# Fitting a nanobody to a helical site on a DUF305 protein

How do you cover a nonpolar patch that has charges of both signs around it? That is the problem posed by this helical site on a DUF305 domain-containing protein from *Micromonospora*. Leucines, alanines and threonines offer surface to pack against, while an aspartate and two arginines make a binder's placement of charge a question too.

The target sequence: MIGGLDRVFLHAMTAHQERTLAIVRVAPQRIRQPGLRTLVAAVEATETDEVAQAREWLRAAGPDPGGHRHEHPDPSGAPDPVSRLRDTPAAGYDAVLVAVLVAQQRQAAELARAHLALAASPAVRDLARRIDESRTAQIRLLSALPVARVAP

The starting nanobody: QVQLQESGGGLVQAGGSLRLSCAASGRTFRIFRMGWFRQAPGKEREFVAAIIWGVGETNYADSVKGRFTISRDNAKNTVYLQMNSLKPEDTAVYYCAAARNFRSRDYYDYWGQGTQVTVSS

Folding the sequences together gives this model.
Amino acid sequence: MIGGLDRVFLHAMTAHQERTLAIVRVAPQRIRQPGLRTLVAAVEATETDEVAQAREWLRAAGPDPGGHRHEHPDPSGAPDPVSRLRDTPAAGYDAVLVAVLVAQQRQAAELARAHLALAASPAVRDLARRIDESRTAQIRLLSALPVARVAP
Amino acid sequence: QVQLQESGGGLVQAGGSLRLSCAASGRTFRIFRMGWFRQAPGKEREFVAAIIWGVGETNYADSVKGRFTISRDNAKNTVYLQMNSLKPEDTAVYYCAAARNFRSRDYYDYWGQGTQVTVSS
């Protein structure tokens, strides 16, 4: 049984994951490094599965209770990562993609970590823990790529 | 979408060596991690080793660290497990596995049928 804070978390996390998915669905065409291509594909698979699970839990729990509506907030005033990648020359593409993904995954890990102490559902807590762990691993692997070491 | 086929199992004397192979076919570009597991008679399946596709990072169970080496051949879509200094307690069916996502080292989407390794005293 998911609680009210679990619903807020699932909505916020899926909104964040859909933004990450928008990036990783357009990025692979231009990736030059095979290691980065592998990691990006794994990010896509991971977040696709997580969104599907979260949406199933939200559907099974029924409509949100009154008094507080869960909305997908508009993107912040930060630069659009997809546009930034599109405008990046071929020579710098992999480095910019790593920077964009590290930022995305850091945000996801922080959101998940914040929910660990608040989760009511053991299943949602397990998802949050797994997101924190997987994003932390992704940041480490992305940051270890040769293109990441030469970028600031 | 991915099929895995193990080979290279057999009977070997304690202290000997054996190399297992796992050939992947199908949509192998989706593979993120490949691993080896083993199951001895009457025991639960246990993790042996894993390698992250593309980046080459490896991880090993403590019981095999220093004796076993996981590696891959990108051109052949094949992962190897080199097993040295074999002991009777390494006797098991060895399974190859592949994962397409970041979950845990024990989560894998695809599994092979297994190959028997028997280490005699």

All structures here are computer models, and each effect on binding is predicted by scoring them, not measured. Residues are numbered sequentially along each chain, without an antibody scheme. Each mutant is made from the baseline, the best design so far.

## 1. p.Asn101Asp

This CDR3 substitution is predicted to be deleterious. The binder's Asn101 rests against target Ala45 and Thr46 and hydrogen-bonds to Asp49. Aspartate keeps the packing but replaces that bond with a close approach of negative charges. Repulsion probably outweighs a new salt bridge from binder Arg103 to Asp49.

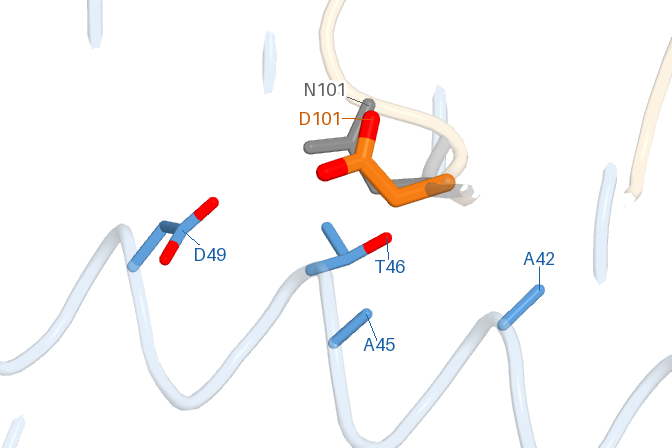
The p.Asn101Asp site, with the old side chain in gray, the new one in orange, and target Ala45, Thr46 and Asp49 in blue. Each close-up shows one of several predicted models, with close polar atoms joined by dashes; the discussion ignores those that don't recur across predictions.

## 2. p.Ile52Val

With valine at this CDR2 position, the nanobody is less likely to bind, by the model. Ile52 reaches target Leu141, whereas valine, one carbon smaller, holds no consistent contact. It seems too short to span the gap.

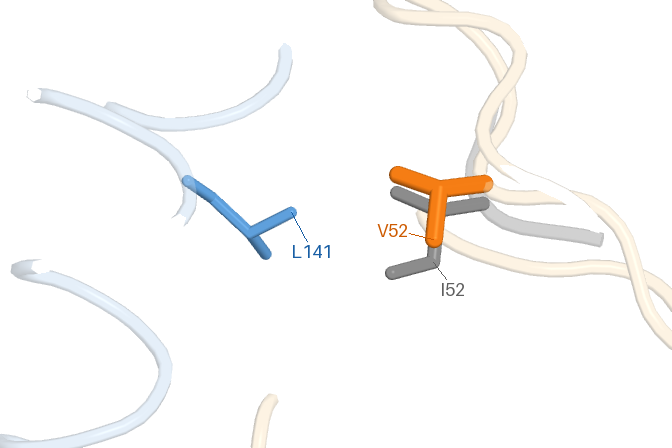
Substitution p.Ile52Val beside target Leu141.

## 3. p.Glu57Trp

Tryptophan here in CDR2 is predicted to diminish binding sharply. The binder's Glu57 forms a salt bridge with target Arg140, which a neutral ring cannot reproduce. The mutant has no reliably modelled binding position, so its contacts are unknown.

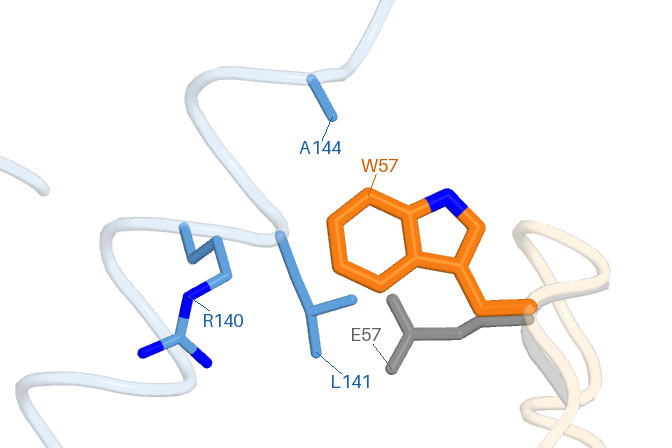
Substitution p.Glu57Trp with target Arg140, Leu141 and Ala144.

## 4. p.Val55Ala

Trimming this CDR2 valine gives a mutant that is inferior by the score. Val55 leans on target Leu39, while alanine only grazes Leu141. Binder Arg103 again pairs with target Asp49, apparently without making up for the lost hydrophobic contact.

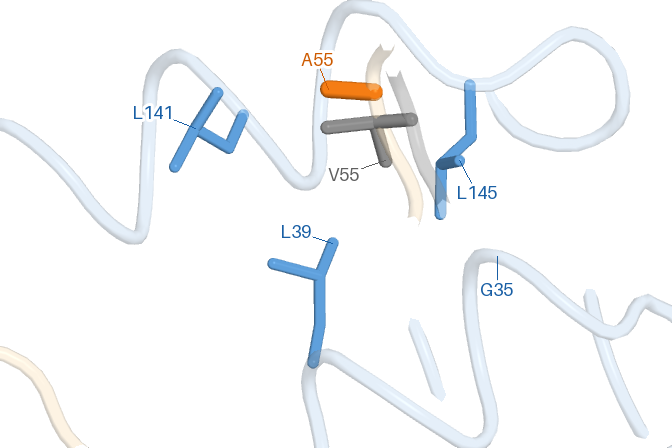
Target Gly35, Leu39, Leu141 and Leu145 around p.Val55Ala.

## 5. p.Asn101Thr/p.Arg103Gln

Together, these CDR3 substitutions are predicted to be beneficial, and both enter the baseline. Thr101 keeps the packing against target Ala45 and Thr46 but gives up the hydrogen bond to Asp49. Gln103 just brushes target Arg130, where arginine had brought a like charge close.

Threonine's methyl group may suit the small residues opposite, or removing the charge may help. This mutant cannot separate the two.

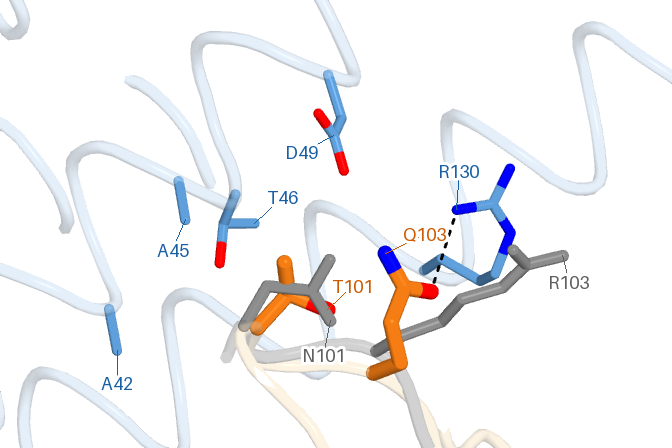
The pair p.Asn101Thr/p.Arg103Gln with target Ala45, Thr46, Asp49 and Arg130.

## 6. p.Val55Met

Methionine is predicted to diminish binding. In the current baseline, Val55 sits against target Gly35. The longer side chain instead reaches Leu39, Leu141 and Leu145, and binder Phe102 also picks up Leu39. The added contacts do not explain the result, though ordering a flexible chain may carry a cost.

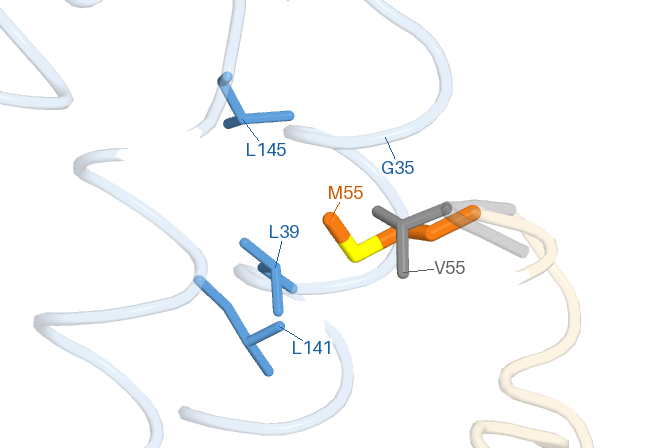
Substitution p.Val55Met among target Gly35, Leu39, Leu141 and Leu145.

## 7. p.Glu57Tyr

By the model, the tyrosine mutant is far less likely to bind. Tyrosine can form hydrogen bonds, but it lacks the charge that pairs glutamate with target Arg140. No dependable arrangement of the complex emerges.

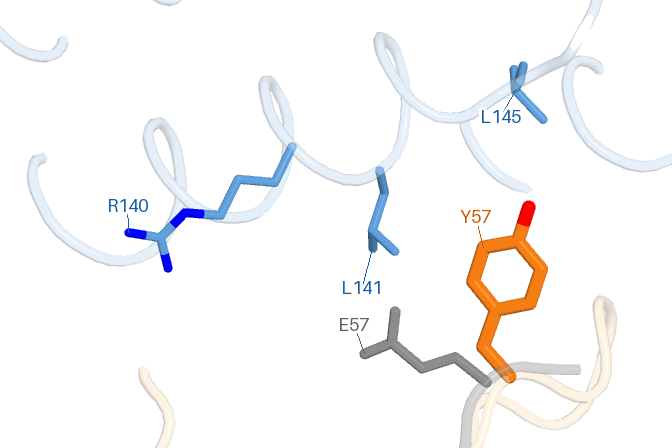
Substitution p.Glu57Tyr near target Arg140, Leu141 and Leu145.

## 8. p.Phe32Asp

This CDR1 substitution is predicted to be strongly deleterious. Phe32 covers target Ala42, and with aspartate the model cannot place the binder with confidence. A carboxylate is costly to strip of water, and an alanine methyl group would probably offer little in return.

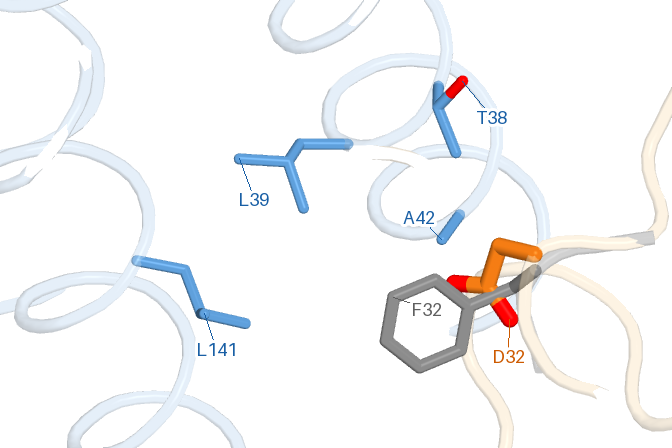
The p.Phe32Asp mutant laid onto the baseline's pose, with target Thr38, Leu39, Ala42 and Leu141.

## 9. p.Glu57Met

Methionine at position 57 is far inferior by the score. It roughly matches glutamate in length but cannot form the salt bridge to target Arg140, and the binding geometry is again uncertain. That points to lost charge more than added bulk.

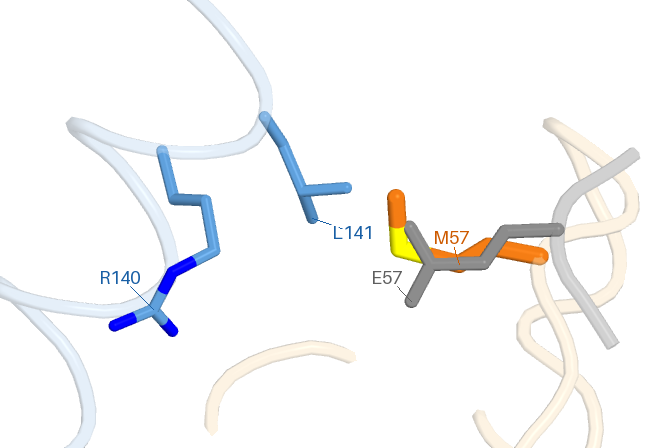
Target Arg140 and Leu141 beside p.Glu57Met.

## 10. p.Phe102Arg

Arginine at this CDR3 position is predicted to diminish binding greatly. Phe102 nestles among target Ala42, Thr46, Gln138 and Leu141, and its backbone hydrogen-bonds to Thr46. The mutant finds no convincing placement, plausibly because a charged group is a poor replacement for a ring in this largely nonpolar spot.

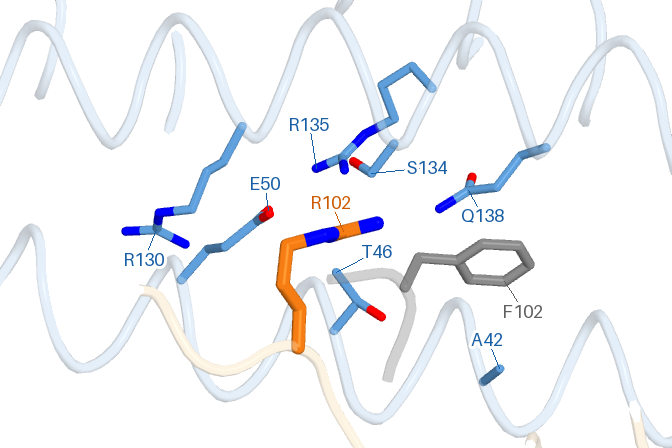
The p.Phe102Arg mutant superimposed on the baseline's pose, with target residues including Ala42, Thr46 and Gln138.

## 11. p.Glu57Ala

The alanine mutant is much less likely to bind, by the model. The salt bridge to target Arg140 disappears, and Ala57 makes no lasting contact in its place. Alanine is too small to crowd its neighbors, which strengthens the case that the charge matters.

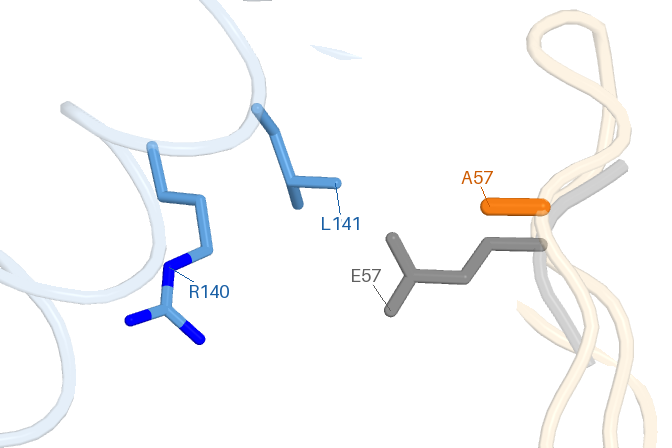
Substitution p.Glu57Ala with target Arg140 and Leu141.

## 12. p.Phe32Leu

Leucine in CDR1 is predicted to boost binding and is carried forward. Like phenylalanine, it lies against target Ala42, while binder Ile52 loses its packing with target Leu141. The contacts alone do not account for the gain, but a smaller hydrophobic side chain may fit more comfortably.

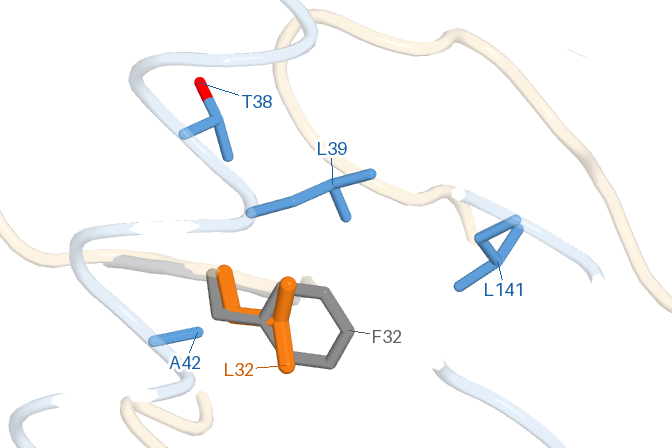
Target Thr38, Leu39, Ala42 and Leu141 around p.Phe32Leu.

## 13. p.Arg100Val

The prediction for this CDR3 substitution is strongly deleterious. Arg100 forms a salt bridge with target Asp49, whereas valine merely skims Ala42. Contacts in CDR2 change too: Ile52 regains target Leu141, but Val55 lets go of Gly35 and Leu39. The lost charge pair is the likeliest main cause.

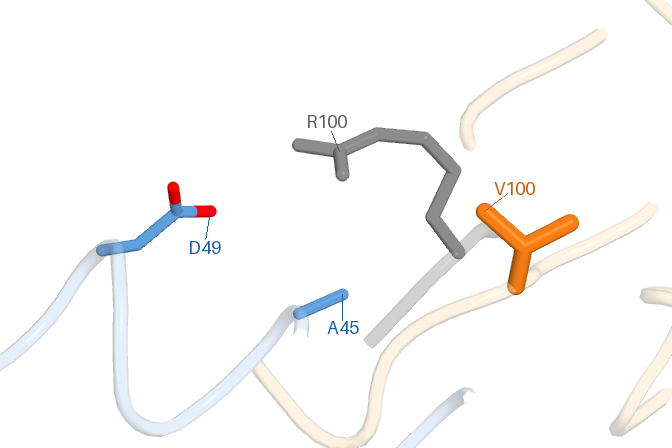
Substitution p.Arg100Val with target Ala45 and Asp49.

## 14. p.Ile52Phe/p.Val55Ile

Enlarging both CDR2 residues gives a design inferior to the baseline by the score. Phe52 meets target Leu141, where Ile52 had only a glancing contact with Leu39. Ile55 keeps valine's contact with Leu39 but trades Gly35 for Leu141. The two may crowd each other around Leu141, although neither can be blamed alone.

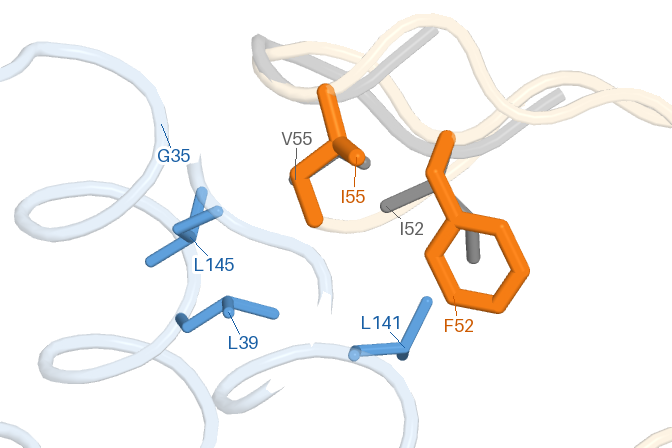
The pair p.Ile52Phe/p.Val55Ile with target Gly35, Leu39, Leu141 and Leu145.

## 15. p.Val55Phe

Phenylalanine at position 55 is predicted to diminish binding severely. It retains valine's contacts with target Gly35 and Leu39 and adds Leu141 and Leu145. As with methionine, touching more of the target does not help, perhaps because the bulk strains the surrounding fit.

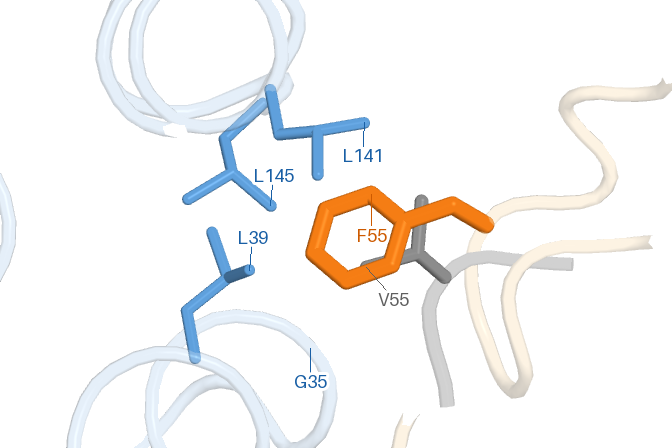
Substitution p.Val55Phe amid target Gly35, Leu39, Leu141 and Leu145.

## 16. p.Gln103Arg

Restoring the original arginine is superior by the score, so it joins the baseline. Gln103 had been resting against target Arg130, and arginine puts a like charge there again, so the contacts do not explain the improvement. The result suggests that Thr101 drove the gain in mutant 5, although position 32 has changed since then.

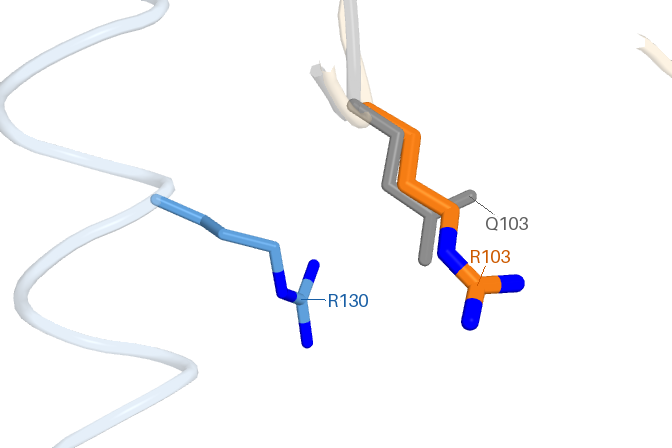
Substitution p.Gln103Arg next to target Arg130.

## 17. p.Phe102Ile

With isoleucine here, the nanobody is far less likely to bind, by the model. Phe102 contacts target Ala42, Thr46, Gln138 and Leu141, while the mutant cannot be positioned reliably. Hydrophobicity alone appears insufficient, and the ring's reach and flat shape probably matter.

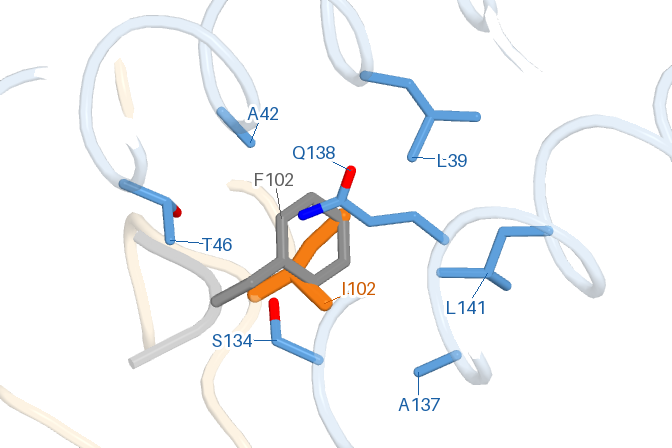
Substitution p.Phe102Ile with target residues including Ala42, Thr46, Gln138 and Leu141.

## What this target asks of a binder

The best design is p.Phe32Leu/p.Asn101Thr, with position 103 back to arginine. It is far superior to the starting nanobody by the score, and its interface is modelled with confidence.

Its sequence: QVQLQESGGGLVQAGGSLRLSCAASGRTFRILRMGWFRQAPGKEREFVAAIIWGVGETNYADSVKGRFTISRDNAKNTVYLQMNSLKPEDTAVYYCAAARTFRSRDYYDYWGQGTQVTVSS

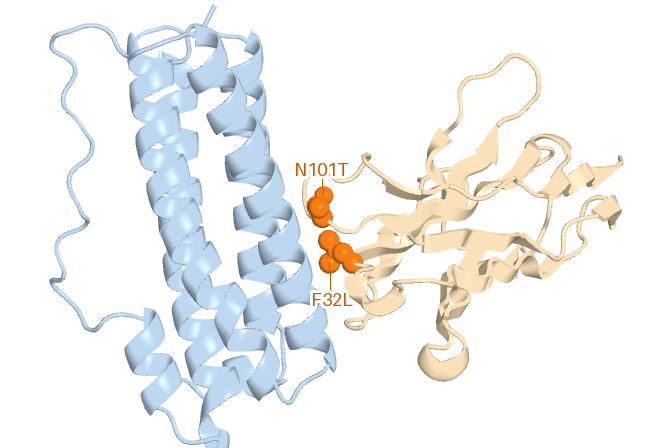
The final complex, with the target in pale blue, the binder in pale orange, and the changed side chains Leu32 and Thr101 as orange spheres.

The predictions favor an aromatic anchor supported by two salt bridges. Binder Phe102 sits among target Ala42, Thr46, Gln138 and Leu141, binder Glu57 pairs with target Arg140, and binder Arg100 pairs with target Asp49. Every replacement tried at these three positions brings a large predicted loss.

Around them, the model prefers modest, uncharged side chains on the binder: leucine at 32 against target Ala42, valine at 55 against Leu39, and probably threonine at 101 against Ala45 and Thr46. It also favors isoleucine over valine at 52, and arginine over glutamine at 103 despite the nearby like charge. The changes to avoid, by these predictions, are aspartate at 32 or 101, a smaller or bulkier residue at 55, and anything that removes the ring at 102 or either salt bridge.